Reshaping a nanobody against the urease accessory protein UreE

The starting design is a nanobody that sits against a helix and nearby loops of UreE, a urease accessory protein from Psychrobacter. All structures and outcomes here are computed, and no experiment backs them up.

Target sequence: MKIYTQRLDKSDLNAVQQALIDSHKKAKNFLYLDFDTRQRSRFKAETQHQEAVGVDLPRTETIKNGSVLADNQGNLIQIMAAKQALIEVTADNSFDLMKGAYHLGNRHVPLMITPKALYFEPDHVLEAMLNQLRLRTQAVQAPFEPETGAYKGNHGGHSHGHDHSHRHGHSHD

Starting nanobody: QVQLVETGGGLVQPGGSLRLSCTASGFTSDVDAMTWYRQAPGKQRELVAVITISENKTNYTDSVRGRFTISRDNTKNMVYLQMNSLKPEDTAVYYCNVPGSSSWGQGTQVTVSS

Computed backbone of the complex, before any changes:
């Protein structure tokens, strides 16, 4: 079983490594992981071809959609966000969506924001609250890459609790 | 399960040439490229060359670009590495591989010395 222990930035890939990753991308040869799995530093997973792999990253590393991992034998694998169960939130206008985003953010919900919709992981209490605000909710299957905090901080950890701190959120790179 | 057999290594003087061969069998439908790696004494294994199966596009690590050529023979499931203008720093065990497989061959030793 391959064990991927290192995350590589784009600047860490040399030309031949980039060519290999580009070949995998064209062939859609990825490791698909849902959001909760991508938050963990140590886990086992299975490729789309039922190959067992391990991931054992430093706790300071964050797996994102498109991350490239390496093992100690020079093998490379690219991570893509798997489709997962989400609640899609829509409204007739963007002002109502902004109200929805405020209320979900106030409850520390990991939230994916697009110009026309909000997405979060299924929670019937939150769905009921949004419906009372006259927002439409619908179950969908989609990749999930929620918003990170406003700071690109080195502060580790993700927190779903909120006490008006601006230091919560995912690190980019 | 992929099986890989590397041949063609040997002792050569600086500036010399060698041609490595790799027989690959047991391919699965998921193979999108073929590669050569090398491992010098006391160093980590490094990717040296790649050839894509669908387009036969090639690329190389900078230290061998212009000196090494990866090629394949579709009819024989063969992958080759033509190594020209060899340098002492090219001394290593060379491995072919199929990305996404955990299988490694025994490799073939290349030694460049005067």
């Amino acid at each position: 079983m391959k064990i991927y222990t290192q995350r590589l930035d784009k600047s860490d890939l040399n030309a031949v490594q980039q060519a290999l990753i580009d070949s995998h991308k064209k062939a859609k040869n990825f490791l698909y992981l849902d959001f909760d799995t991508r938050q963990r530093s140590r886990f086992k997973a299975e490729t789309q071809h039922q190959e067992a792999v391990g991931v054992d990253l430093p706790r300071t590393e964050t797996i994102k959609n498109g991350s490239v991992l390496a093992d100690n034998q020079g093998n490379l694998i690219q991570i893509m966000a798997a489709k997962q169960a989400l609640i899609e939130v829509t409204a007739d206008n963007s002002f109502d969506l902004m109200k929805g985003a405020y209320h979900l953010g106030n409850r520390h919900v990991p939230l994916m924001i697009t110009p026309k919709a909000l997405y979060f992981e299924p929670d019937h209490v939150l769905e009921a609250m949004l419906n009372q605000l006259r927002l439409r909710t619908q179950a969908v299957q989609a990749p999930f890459e929620p918003e990170t905090g406003a700071y690109k901080g080195n502060h580790g950890g993700h927190s779903h609790g909120h006490d008006h701190s601006h230091r919560h959120g995912h690190s980019h790179d | 399960q992929v099986q890989l057999v590397e041949t063609g290594g040997g002792l050569v003087q600086p500036g010399g040439s060698l041609r490595l061969s790799c027989t690959a069998s047991g391919f699965t439908s998921d193979v999108d490229a073929m590669t050569w790696y090398r491992q010098a004494p006391g160093k980590q294994r490094e990717l040296v060359a790649v050839i894509t199966i669908s387009e036969n596009k090639t690329n190389y690590t900078d230290s061998v670009r212009g000196r090494f050529t990866i090629s394949r023979d579709n009819t024989k499931n063969m992958v080759y590495l033509q190594m020209n203008s060899l340098k002492p720093e090219d001394t290593a065990v060379y491995y072919c591989n199929v990305p996404g497989s955990s299988s490694w061959g025994q490799g073939t030793q290349v030694t460049v010395s005067s």

Numbering runs sequentially along each chain, without an antibody scheme. The binder's Leu47, Val50, Asn59 and Pro99 cover the target helix around Val16, Leu20 and His24. In CDR1, Asp32 hydrogen-bonds to target Ser23 and His24, while framework residues Tyr37, Arg45 and Trp104 meet the target loop at Gln73 and Gly74. Each round changes binder residues in the best design so far.

1. What do D30G, N59F, S101M and S102E do together? Asp30 hydrogen-bonds to target His49, and Asn59 rests on target Ala15, Val16 and Ala19. The Ser101 backbone bonds to target Lys2, while Ser102 grazes Lys2 and Glu51. Result: The calculation strongly disfavors the set. The His49 contact disappears, as do Asp32's bonds to Ser23. Glu102 forms a salt bridge with Lys2 but sits near the like charge of Glu51, so several changes could be responsible.

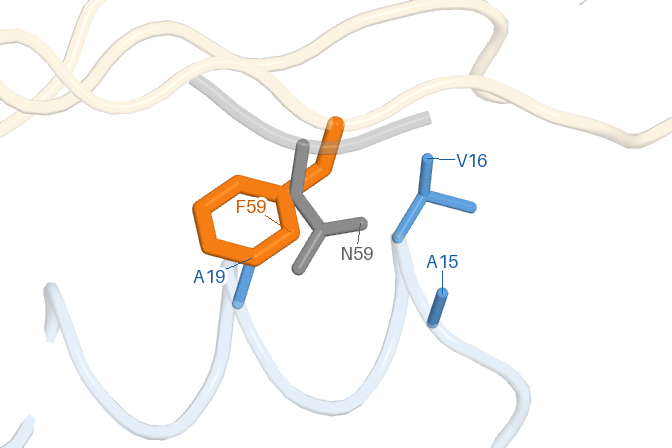
N59F beside target Ala15, Val16 and Ala19, with the old side chain gray, the new one orange and target residues blue. These views use one predicted model apiece and draw its polar contacts as dashes; the description keeps to bonds found in a majority of the models.

2. How does A33V fare alone? Ala33, in CDR1, lightly brushes target Leu20 and Ser23. Result: It is strongly disfavored. Val33 presses against Ser23, and neighboring Asp32 loses its hydrogen bonds to that serine and the target His24 backbone. In this pose, the branched side chain probably crowds out the polar contacts.

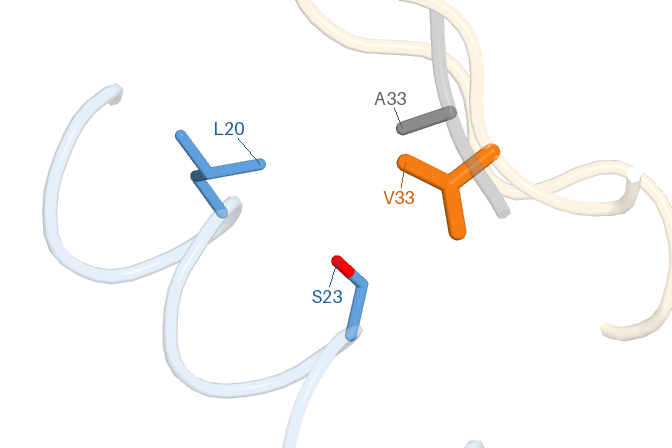
A33V beside target Leu20 and Ser23.

3. What if A33V comes with D30S, T52I and P99L? Asp30 holds target His49, Ala33 and Thr52 skim target Ser23, and Pro99 lies on target Leu20 and His24. Result: The combination is disfavored. Val33 and Ile52 both settle on Ser23, but Asp32 loses the same bonds, Ser30 lets go of His49, and Leu99 keeps only His24. The added packing apparently falls short of repaying those losses.

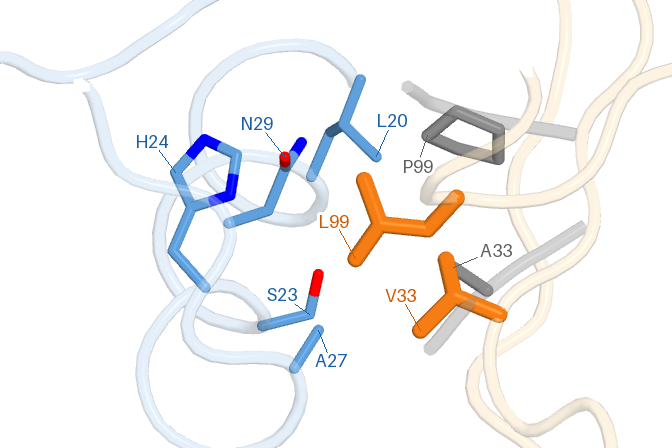
P99L and A33V among target Leu20, Ser23, His24, Ala27 and Asn29.

4. What about D30Y, A33L, T52A and N59F? On the target, Asp30 meets His49, Ala33 and Thr52 just reach Ser23, and Asn59 covers Ala15, Val16 and Ala19. Result: This variant is heavily disfavored. It has no reliable predicted pose, so contacts cannot tell us why.

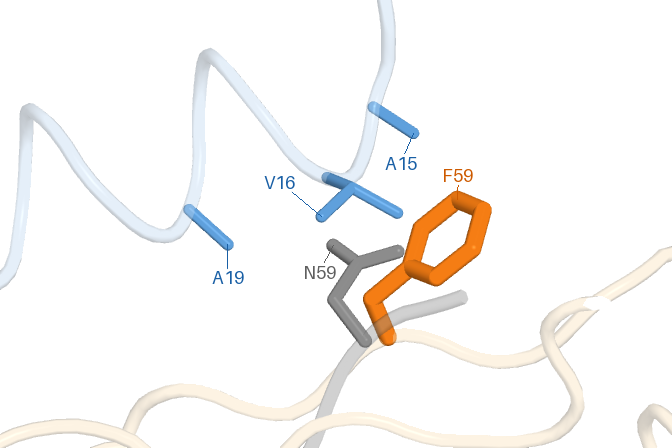
N59F near target Ala15, Val16 and Ala19.

5. How does the design respond to D30T, V50A, T52K and G100T? Asp30 bonds to target His49, and Val50 leans on target Val16. Thr52 grazes target Ser23, as Gly100 does target Lys2 and Glu51. Result: The calculation disfavors it by a wide margin and cannot place the binder with confidence. Trimming Val50 may cost hydrophobic contact, but that change is not isolated.

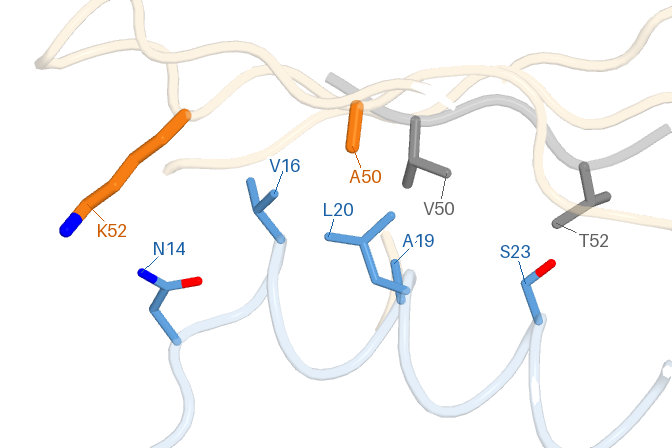
V50A and T52K along target Val16, Ala19, Leu20 and Ser23.

6. What does S102N do? Ser102, in CDR3, makes only glancing contact with target Lys2 and Glu51. Result: The calculation is essentially indifferent, and the starting design stays. Asn102 brushes the same residues plus target Ala52, probably too loosely to matter.

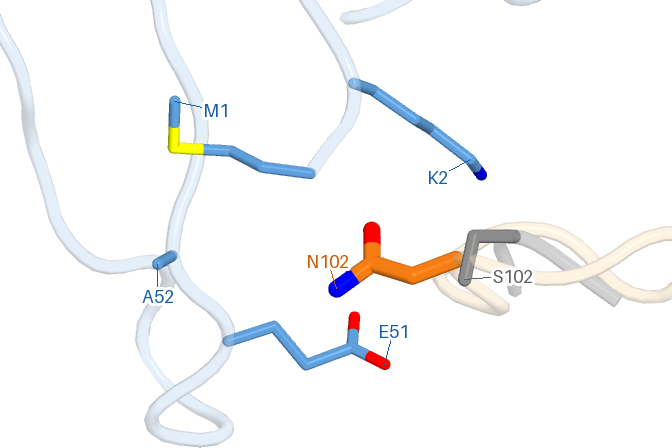
S102N near target Met1, Lys2, Glu51 and Ala52.

7. What follows from T28S and P99R? Thr28 has no lasting target contact, while Pro99 rests on target Leu20 and His24. Result: The pair is favored and gives the best design so far. Arg99 lies against target His24 and Asn29 and forms a salt bridge with Glu51, and the binder's Asp30 backbone gains a bond to Asn29. Since Ser28 remains unengaged, the long, positive arginine is the likelier contributor, though it is not tested alone.

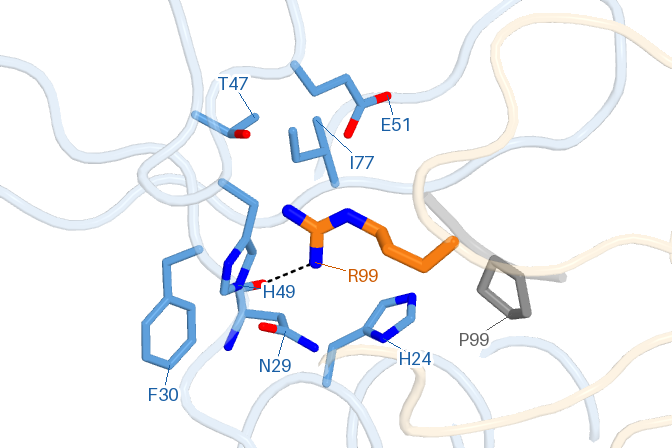
P99R with surrounding target residues, including His24, Asn29 and Glu51.

8. Where do S29Y, A33V, T52V and R99K lead? Ser29 has no regular partner, Ala33 and Thr52 skim target Ser23, and Arg99 pairs with target Glu51. Result: They are strongly disfavored. Lysine keeps the positive charge with a shorter reach, but without a dependable pose the cause remains open.

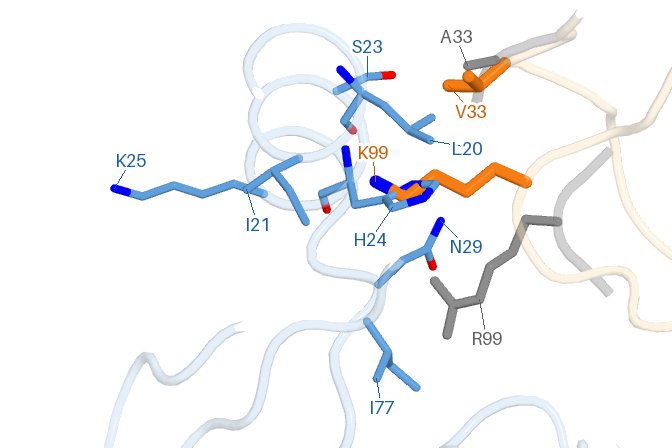
R99K and A33V laid onto the earlier design's pose, near target Leu20, Ser23, His24 and Asn29.

9. How does A33V alone behave with Ser28 and Arg99 in place? Ala33 still only brushes target Leu20 and Ser23. Result: Once more, the calculation strongly disfavors it. Val33 gains no real packing, Asp32 loses its backbone bond to Ser23, and Asp30 gives up its bond to target Asn29 and its packing against His49. Valine again seems to unsettle this arrangement of CDR1.

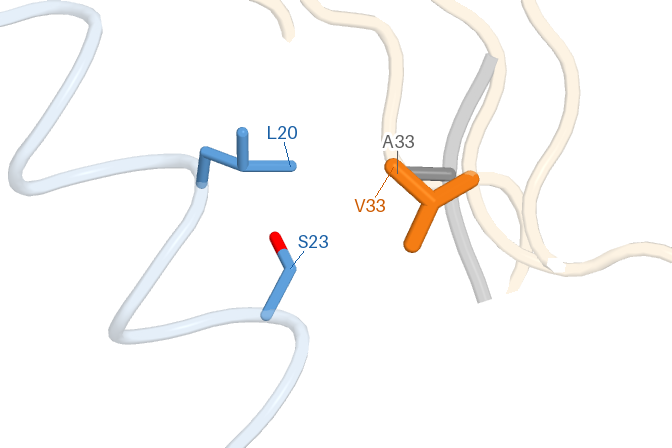
A33V next to target Leu20 and Ser23.

10. What happens with A33V, T52L, K57E and R99P? Ala33 and Thr52 graze target Ser23, and Lys57 sits near another positive charge, target Lys26. Arg99 contacts target His24, Asn29 and Glu51. Result: The calculation favors this set, and all four changes carry forward. The pose shifts, with Val33 against Ser23, Leu52 across Ser23 and Lys26, and Glu57 in a salt bridge with Lys26. The restored Pro99 bonds through its backbone to target Tyr4 and Asn75. Binder Phe27 and Ser28 now engage target His49, and Val2 meets Glu51. Turning repulsion into attraction plausibly helps, and the new pose may make room for valine, but no single change can take the credit.

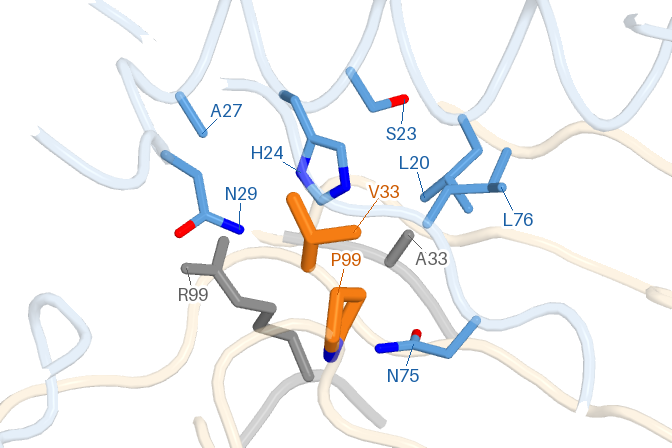
R99P and A33V with target Leu20, Ser23, His24, Asn29 and Asn75.

11. What is the effect of V33Q? Val33 sits against target Ser23. Result: Glutamine is strongly disfavored, and no trustworthy pose emerges. A longer, polar side chain may fit poorly so close to the helix.

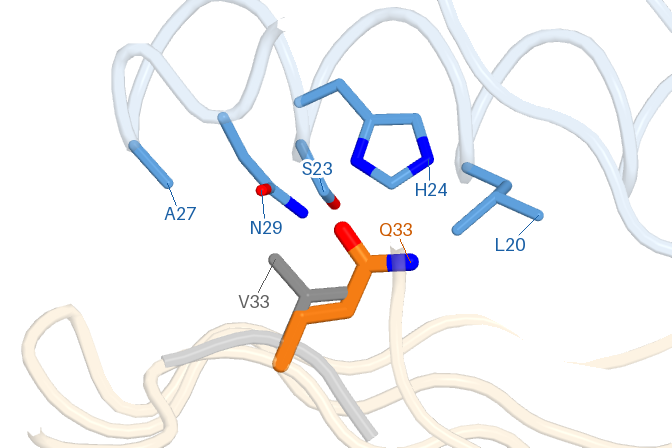
V33Q laid onto the earlier design's pose, beside target Leu20, Ser23, His24, Ala27 and Asn29.

12. And D32I? In the current pose, Asp32 rests on target Ala27. Result: The calculation comes out heavily against it. Ile32 finds no stable partner, and binder Val2, Phe27 and Ser28 lose contacts with target Glu51 and His49. Aspartate may support the shape of CDR1 more than its modest contact suggests.

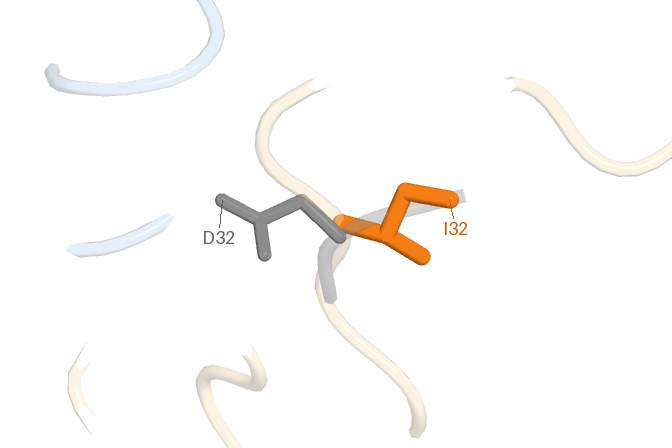
D32I with the old binder laid onto the new pose and no target residue close enough to draw.

13. What does G100L bring? Gly100, in CDR3, hydrogen-bonds through its backbone to target Thr47. Result: Leucine is favored and joins the best design so far. It keeps that bond and nestles among target Asn29, Phe30, Thr47, Gln48 and Ile77. Binder Val33 also gains contact with Asn29, and Tyr37 with target Asn75. The likely benefit is a nonpolar side chain filling a pocket that glycine leaves empty.

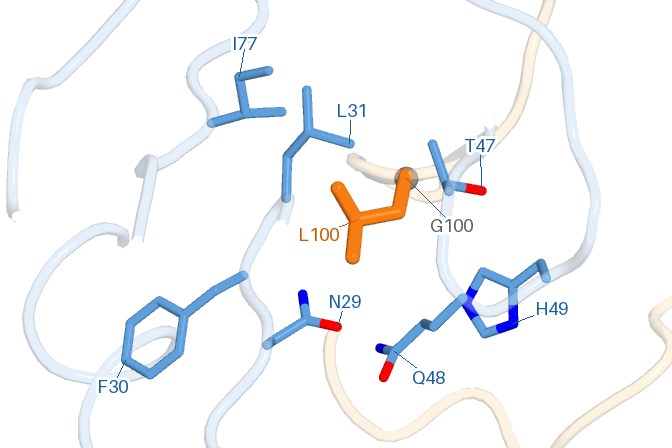
G100L among target Asn29, Phe30, Thr47, Gln48 and Ile77.

14. How do D32N, V33A, L52I and L100G play out? On the target, Asp32 touches Ala27, Val33 meets Ser23 and Asn29, Leu52 covers Ser23 and Lys26, and Leu100 occupies the pocket. Result: The set is strongly disfavored. The binder shifts, the pocket empties, and positions 32 and 33 keep only faint contact. Ile52 still lies on the helix, but contacts with target His49 and Glu51 are lost. Removing Leu100 probably explains part of the drop.

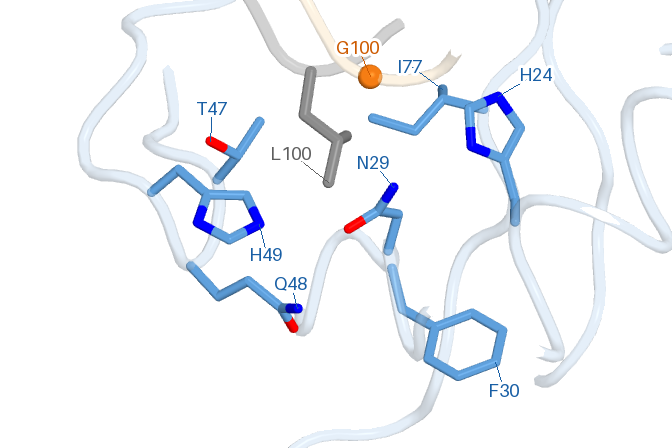
L100G with target His24, Asn29, Phe30, Thr47 and Ile77.

15. What comes of L52A with L100F? Leu52 lies on target Ser23 and Lys26, and Leu100 sits in the pocket by target Phe30 and Ile77. Result: The calculation strongly disfavors the pair. Ala52 hardly reaches Ser23, while Phe100 rests on target His49, without the pocket contacts or the bond to Thr47. The ring may be too bulky, although the smaller residue at 52 could matter too.

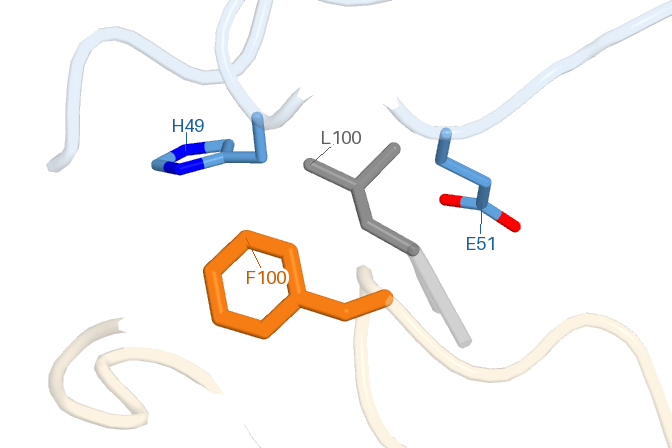
L100F near target His49 and Glu51, with the old binder laid onto the new pose.

16. What do N97L and L100Y do? Asn97 hydrogen-bonds to target Lys2 and Asn75, and Leu100 fills the pocket. Result: This pair is also heavily disfavored. The Leu97 side chain cannot form those bonds, and Tyr100 ends up on target His49, just as phenylalanine does. That suggests the pocket excludes aromatic rings, though neither is tested alone.

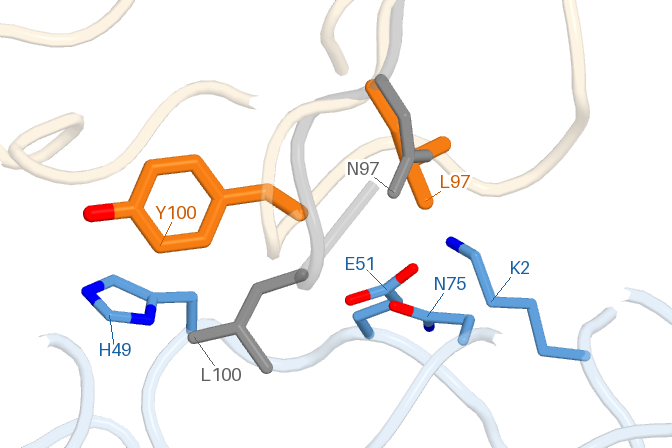
L100Y and N97L near target Lys2, His49, Glu51 and Asn75, with the old binder laid onto the new pose.

The best design overall comes from round 13. It carries T28S, A33V, T52L, K57E and G100L, with position 99 back at proline. The calculation favors it greatly over the start, and its predicted interface is confident.

Final nanobody: QVQLVETGGGLVQPGGSLRLSCTASGFSSDVDVMTWYRQAPGKQRELVAVILISENETNYTDSVRGRFTISRDNTKNMVYLQMNSLKPEDTAVYYCNVPLSSSWGQGTQVTVSS

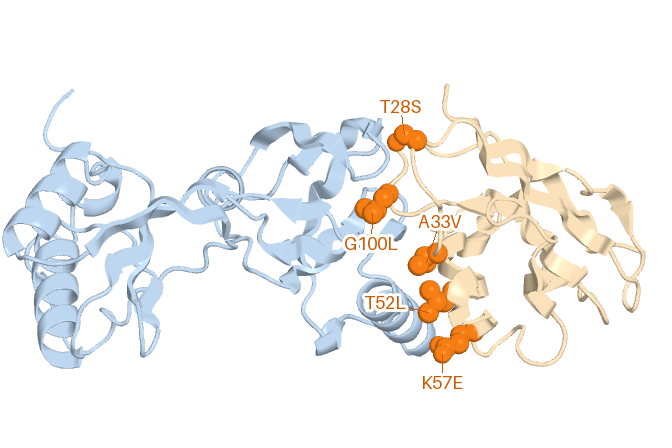
The whole final complex, with the target pale blue, the binder pale orange and side chains that differ from the start as orange spheres.

So what does UreE want from a binder? Along its helix, the predictions favor nonpolar cover from binder Val33, Leu47, Val50 and Leu52, with a negative charge at 57 facing target Lys26. In CDR3 they favor leucine at 100 for the pocket by target Phe30 and Ile77. Around it, polar Asn97, Ser101 and Ser102 and the loop's backbone supply hydrogen bonds to target Lys2, Tyr4, Glu51 and Asn75. Binder Phe27, Ser28 and Ser29 hold the target's His49 loop, while Tyr37, Arg45 and Trp104 hold its Gln73 loop.

The predictions argue against isoleucine at 32 and glutamine at 33. With less certainty, they also discourage aromatic rings at 100, alanine at 52 and leucine at 97. Val33 depends on its setting: it is disfavored alone in the earlier pose, and appears in favored designs only alongside the changes that shift how the nanobody sits.